The binder covers a surface of a bacterial mRNA interferase made up of a long, arginine-rich loop, a short strand and the largely nonpolar face of a helix. All structures and binding effects described here are predicted by computation, and none is measured.

Target sequence: MSGLPYQWSVFVVDLDPAVGSEQVGRRPVLVVSREVANAALPVVTALPLTTLREGRRIYPNEVVLPAGTAGLDRDSVVMAHQIRTLSKQRLGALLGRIDDPLLRTAVRAALHVQLDLNS

Starting binder sequence: MKELKELFSKKEPMIRIIAENGDEESLLKFLKLYFRAMSEEEKKEIEKKGIKEFEELQREVEAEQ

The predicted pose of the binder on its target:
Amino acid sequence: MSGLPYQWSVFVVDLDPAVGSEQVGRRPVLVVSREVANAALPVVTALPLTTLREGRRIYPNEVVLPAGTAGLDRDSVVMAHQIRTLSKQRLGALLGRIDDPLLRTAVRAALHVQLDLNS
Amino acid sequence: MKELKELFSKKEPMIRIIAENGDEESLLKFLKLYFRAMSEEEKKEIEKKGIKEFEELQREVEAEQ
Repeated sequence: MSGLPYQWSVFVVDLDPAVGSEQVGRRPVLVVSREVANAALPVVTALPLTTLREGRRIYPNEVVLPAGTAGLDRDSVVMAHQIRTLSKQRLGALLGRIDDPLLRTAVRAALHVQLDLNS
Repeated sequence: MKELKELFSKKEPMIRIIAENGDEESLLKFLKLYFRAMSEEEKKEIEKKGIKEFEELQREVEAEQ
């Protein structure tokens, strides 16, 4: 039944346009929803990534992923404040997975900050 | 890296997690990324504190550019 490990995978998706005149872009997203929910539902919960740029402040509800992590070709920032529910049908190419338990812990901490979750 | 841990760990949960659970090579890698993400104003504010390890970090990042 559940043979696809969605959780901790980075997929390319085409996200909705930003507010205003910003263009629609394809970008990586990190699936964070529990695998039991992923197996049972037609949707996943994911955090979009953006390129880390010099001088871009990194906030406590964000996580830095160095280039090479999960198949990413650039240093990237996971943005828990941009949390999205996405149809599985919107998931494009699989870039890779986060396997490092330290990075997974950091993502969970960023979600805790964003959503005020009890530990 | 005691000075860098103290400087960053209060406000940067990711640095705290890596400092508590990772190795020094990993910690240094992320500290350099955080340094490059800092504004020039923030860097100047920290420079006023005279923290030797921060000055060394700055020199290492600048040498890599």

In the starting model, the binder's second helix lays Pro13 on target Pro60, Met14 on the strand residues Val63 and Val64, and Ile17 and Asn21 on the target helix. Its third helix brings Phe30, Leu33, Tyr34 and Ala37 against a hydrophobic patch that includes target Leu52, Ile58, Val64 and Pro66. Binder Arg36 and Glu42 form salt bridges with target Asp75 and Arg57, respectively. Each trial is compared with the parent, the best design up to that point.

The first trial, S26T, is computed to be favorable. Ser26, in the binder's third helix, has no persistent contact with the target, whereas threonine grazes target Leu102. The added methyl group may extend the nonpolar edge of the interface. Binder Glu12 also gains a salt bridge with target Arg57, so the benefit need not be local. The mutation is carried forward.

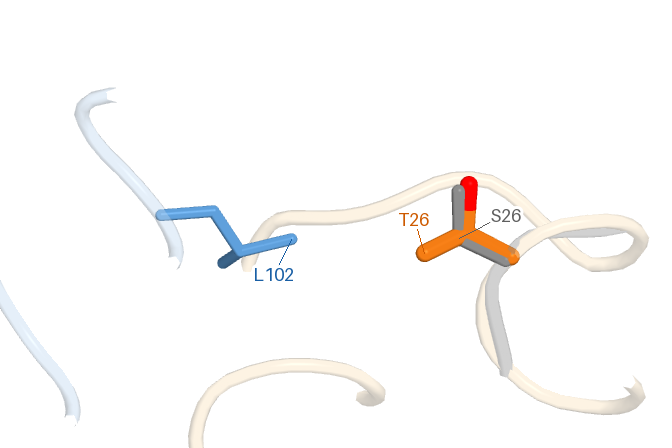
S26T near target Leu102, with the old side chain in gray, the new one in orange and target residues in blue. Each close-up shows one of several predicted models, with close polar atoms joined by dashes; only those that persist from model to model count as bonds in the text.

R36K+A37D is computed to be strongly unfavorable, and the parent is kept. In the parent, binder Arg36 makes a main-chain hydrogen bond with target Gly55, and Ala37 rests on target Ile58. The variant has no reliably predicted binding mode. Lysine could in principle keep a main-chain bond, while aspartate brings charge to a nonpolar contact, but the two effects are not separated.

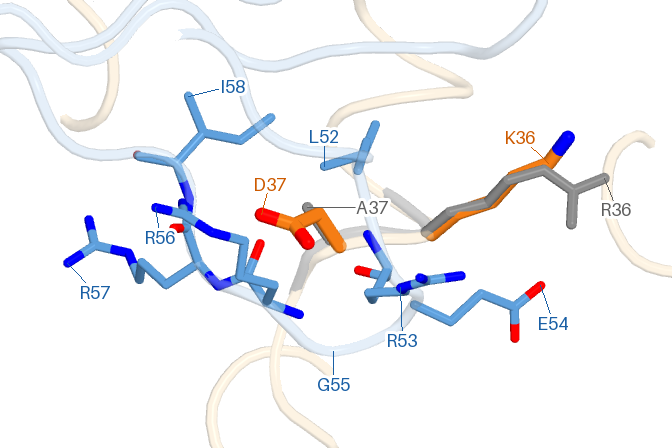
R36K+A37D overlaid on the parent's pose, beside target residues Leu52 to Ile58.

For R16E, the computed effect is also very unfavorable, and the mutation is dropped. Arg16, in the binder's second helix, has no lasting contact with the target, yet with glutamate the complex cannot be modelled with confidence. The contacts do not explain this, although reversing a charge could disturb the binder's own electrostatics.

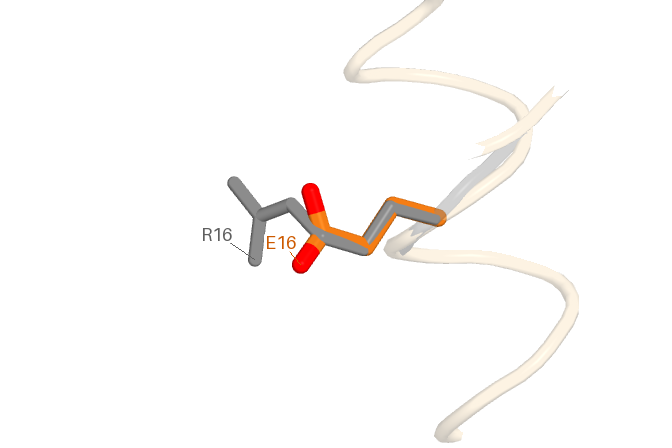
R16E, with no target residue near enough to be drawn.

K29M is computed to be highly unfavorable and is discarded. Binder Lys29 lies against target Pro66, and replacing it leaves the binder's placement uncertain. Lysine may suit this site because its carbon chain can cover the proline while its charged tip stays in water, a combination methionine lacks.

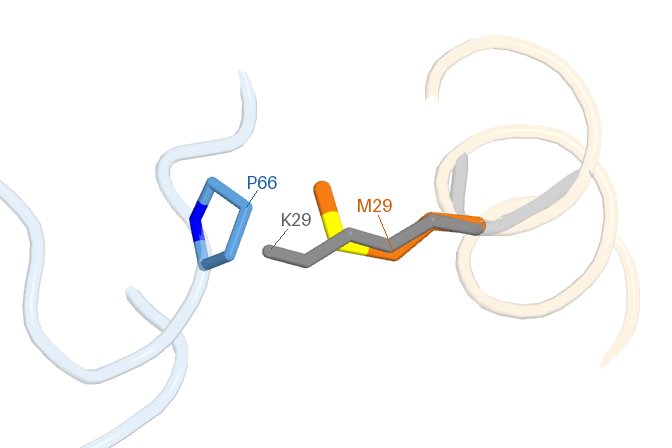
K29M superposed on the parent's pose, next to target Pro66.

The pair N21D+F30W is computed to be markedly unfavorable, leaving the parent unchanged. Binder Asn21 only brushes target Leu102, while Phe30 nestles among target Val64, Pro66 and Leu103. No dependable complex emerges for the variant. Tryptophan may be too large for that site, or aspartate may be poorly tolerated beside a leucine.

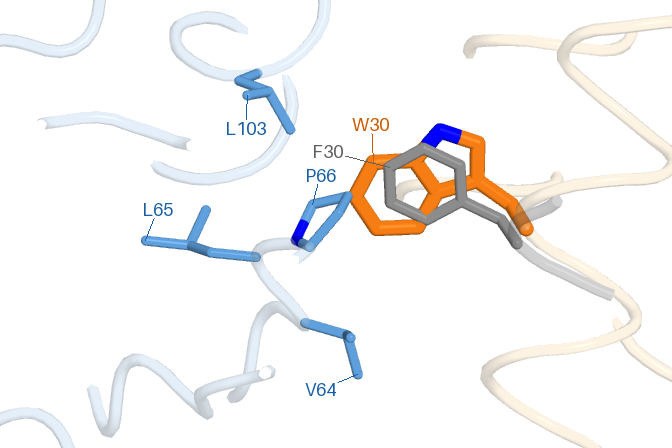
F30W among target Val64, Leu65, Pro66 and Leu103.

I18L is computed to be strongly unfavorable and is not retained. Ile18, in the binder's second helix, leans on target Leu102, and the leucine variant has no well-defined position on the target. Because the two side chains are isomers, the result suggests that shape matters here, either against the target or within the binder.

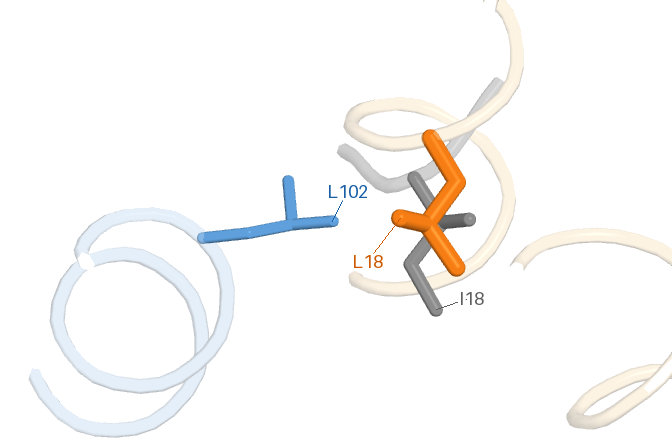
I18L overlaid on the parent's pose, beside target Leu102.

With R36E, the outcome is computed to be very unfavorable, so arginine stays. The parent's bond from this binder position to target Gly55 uses only backbone atoms, yet the side-chain swap leaves no credible docking. Glutamate may be repelled by target Glu54 or by Asp75, the arginine's salt-bridge partner in the starting model. That would not account for the earlier lysine variant, which also carried A37D.

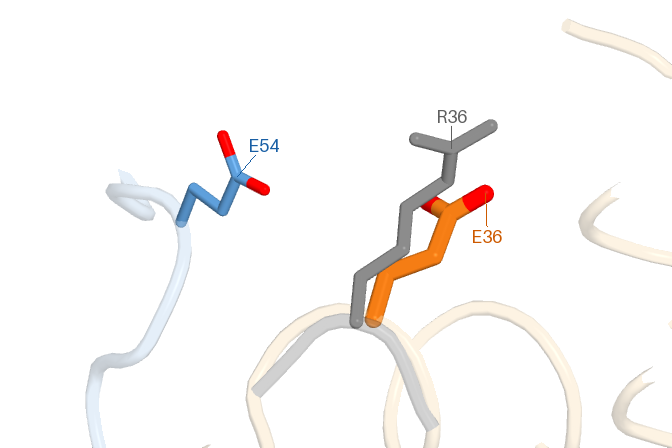
R36E near target Glu54.

I18N+E42M is computed to be heavily unfavorable and is set aside. It replaces the binder's hydrophobic contact with target Leu102 by a polar amide and removes an acid that, in this parent, just reaches target Arg57. The resulting complex is too uncertain to interpret. A need for isoleucine at position 18 would fit both this trial and I18L, although E42M may contribute.

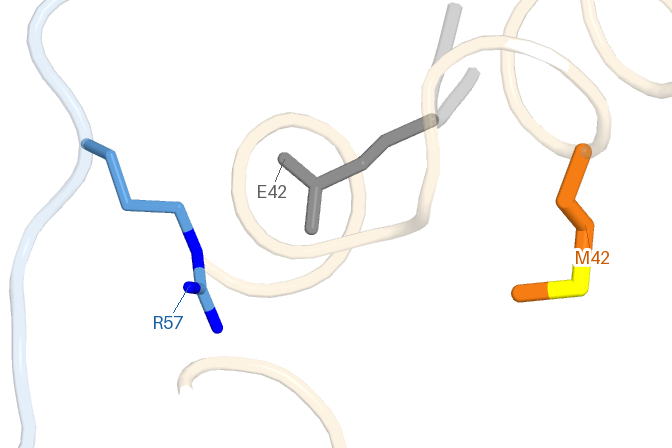
E42M superposed on the parent's pose, near target Arg57.

The computed effect of G22H is strongly unfavorable, and glycine is kept. Gly22 sits in the loop between the binder's second and third helices, in faint contact with target Leu102. With histidine, no binding mode is convincingly predicted. The turn may need backbone angles that glycine adopts most easily, or it may lack room for a ring.

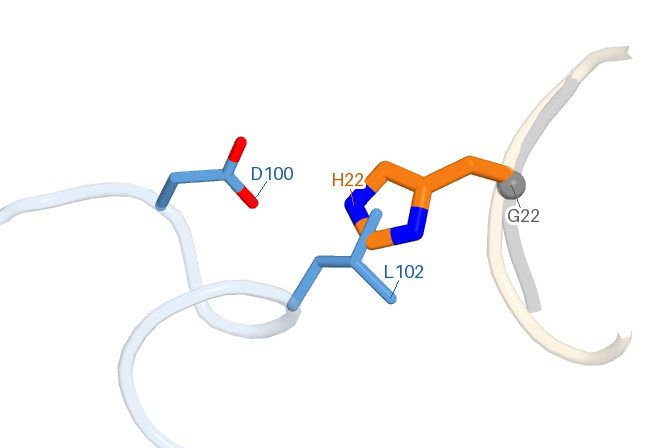
G22H overlaid on the parent's pose, near target Asp100 and Leu102.

F30W+L33F is computed to be very unfavorable and goes no further. Binder Phe30 and Leu33 lie one helical turn apart and share target Val64 and Pro66, with Leu33 also reaching Leu52 and Asp75. Enlarging both leaves the binder without a trustworthy placement. Crowding is a plausible cause, but neither mutation is tested alone.

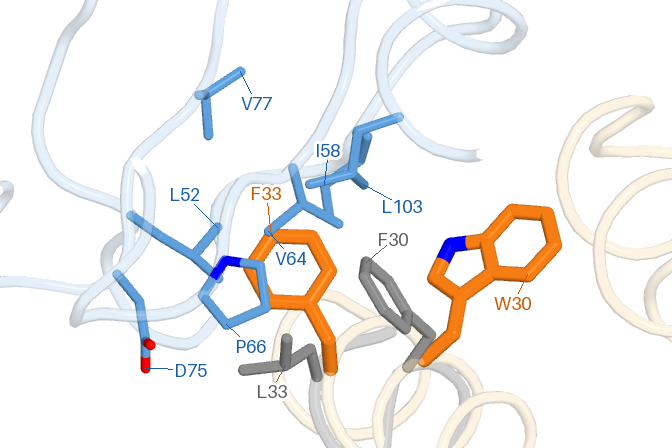
F30W+L33F superposed on the parent's pose, with target residues including Leu52, Val64, Pro66, Asp75 and Leu103.

For F30Y+R36M, the computed outcome is sharply unfavorable, and the parent stands. Tyrosine adds a hydroxyl where binder Phe30 meets target Val64, Pro66 and Leu103, and methionine removes the positive charge from the residue bonded to target Gly55. Either could explain why the complex is no longer reliably modelled.

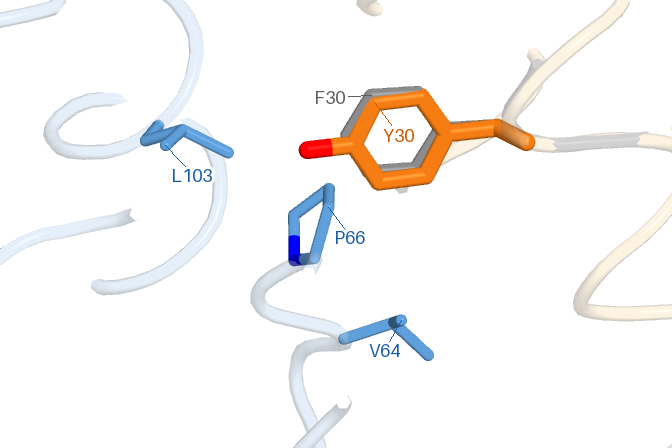
F30Y beside target Val64, Pro66 and Leu103.

F8L+M14Q is computed to be strongly favorable and becomes the new parent. Position 8, in the binder's first helix, makes no sustained target contact as either residue. Binder Gln14 keeps the contacts of methionine with target Val63, Val64 and Ala106 and adds a hydrogen bond to the backbone of Val64. Glutamine is similar in length to methionine, and its amide can satisfy an exposed polar group on a strand. This bond is a likely source of the gain, although an effect of F8L through the binder's fold is not excluded.

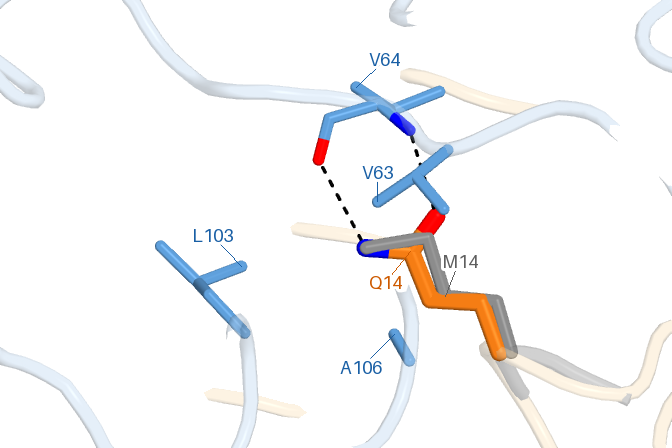
M14Q against target Val63, Val64, Leu103 and Ala106.

Against this parent, F30Y+E42G is computed to be highly unfavorable and is rejected. Binder Phe30 again gains a hydroxyl in nonpolar surroundings, while glycine removes the light contact of Glu42 with target Arg57 and may loosen the binder's fourth helix. The variant's position on the target is unresolved, and the cause cannot be assigned to one mutation.

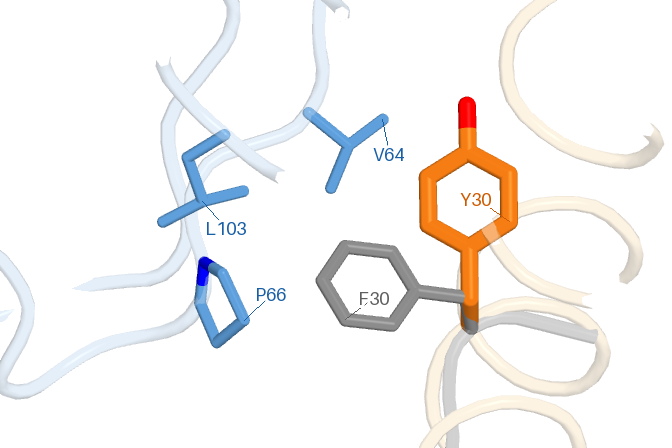
F30Y overlaid on the parent's pose, with target Val64, Pro66 and Leu103.

F30M+A37Q is likewise computed to be very unfavorable and is not adopted. In the parent, binder Ala37 touches target Ile58 and makes main-chain hydrogen bonds with target Arg56 and Arg57. Glutamine may obstruct this close approach, and methionine gives up the flat ring that Phe30 presents to the hydrophobic patch. No reliable model of the complex is available to distinguish these possibilities.

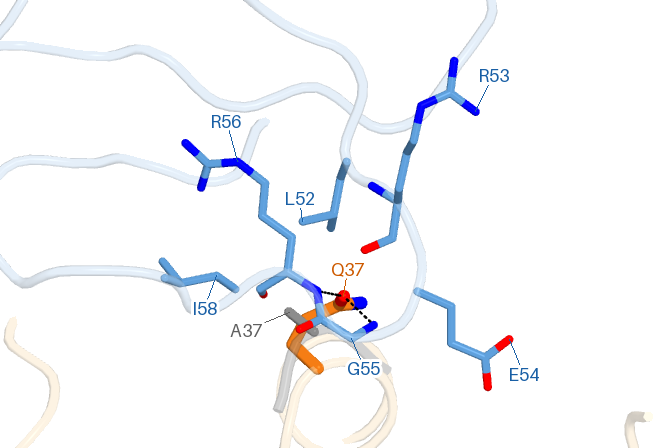
A37Q beside the target loop, including Leu52, Gly55, Arg56 and Ile58.

E12M+Q58K is computed to be favorable, and both mutations enter the parent. Glu12, in the loop before the binder's second helix, only skims target Ile58 at this stage, whereas methionine spreads across target Ile58, Tyr59 and Pro60. Binder position 58, in the fifth helix, has no stable target contact before or after. Contact with target Leu52 also passes from binder Leu33 to Ala37. The added hydrophobic coverage probably explains the gain, although E12M is not isolated.

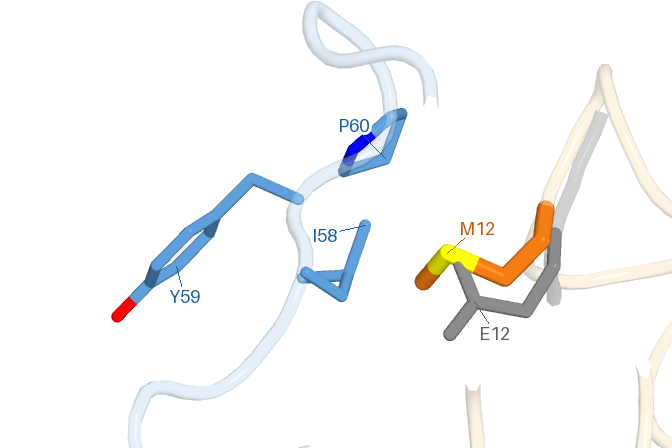
E12M against target Ile58, Tyr59 and Pro60.

The combination L33Y+Y34P is computed to be strongly unfavorable, so the parent is retained. Binder Tyr33 keeps the contacts of leucine with target Val64, Pro66 and Asp75 and adds Leu52, but Pro34 loses those of tyrosine with target Ile58 and Val64. The binder shifts, separating its Met12 from target Pro60, Lys29 from Pro66 and Ala37 from Leu52. Proline is the likelier cause, since it both removes an aromatic contact and interrupts helical hydrogen bonding.

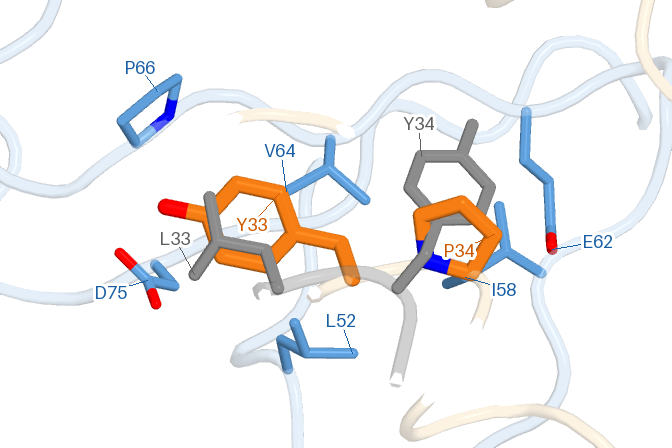
L33Y+Y34P with target Leu52, Ile58, Glu62, Val64, Pro66 and Asp75.

A37N is computed to be markedly unfavorable, and alanine is kept. Binder Ala37 sits against target Leu52 and Ile58, with main-chain hydrogen bonds to Gly55, Arg56 and Arg57. Asparagine still touches both hydrophobic residues and bonds to the backbone of Arg56, but the main-chain pairing is lost. Binder Phe30 also parts from target Leu103, and Leu33 from Val64 and Pro66. A larger side chain appears to pry the helix away, which would also fit the A37D and A37Q variants.

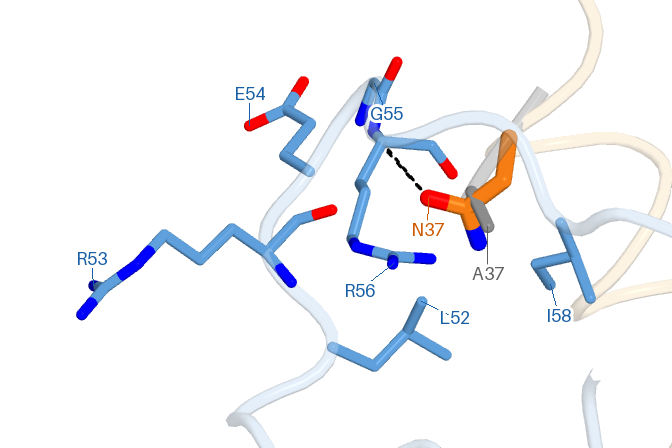
A37N beside the target loop, including Leu52, Gly55, Arg56 and Ile58.

The best design overall carries F8L+E12M+M14Q+S26T+Q58K. It is computed to be far more favorable than the starting binder, and its interface is predicted with confidence.

Final binder sequence: MKELKELLSKKMPQIRIIAENGDEETLLKFLKLYFRAMSEEEKKEIEKKGIKEFEELKREVEAEQ

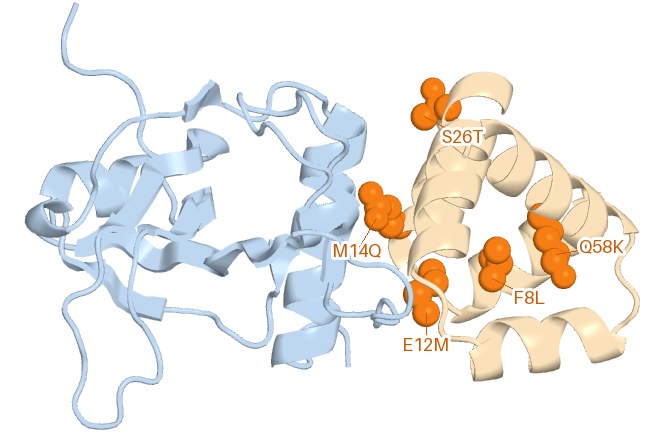
The final complex, with the target in pale blue, the binder in pale orange and the side chains that differ from the start as orange spheres.

The predictions favor a binder that combines fitted hydrophobic contacts with hydrogen bonds to the target's backbone. At binder position 14, they favor glutamine, which covers target Val63, Val64 and Ala106 while bonding to the strand. At position 12, they favor methionine over target Ile58, Tyr59 and Pro60. Both preferences come from paired mutations. Phe30, Leu33 and Tyr34 supply the binder's nonpolar center, Ile17 and Asn21 meet the target helix, and threonine is preferred to serine at position 26. Position 37 appears to need a side chain as small as alanine so that the backbone can pair with target Gly55 to Arg57, with binder Arg36 alongside and Glu42 offering an acid to Arg57.

The predictions disfavor larger polar residues at binder position 37, glutamate at 16 or 36, and the single changes tried at Ile18, Gly22 and Lys29. Replacing Phe30 or putting proline at 34 also appears best avoided, although these changes are only tested alongside other mutations.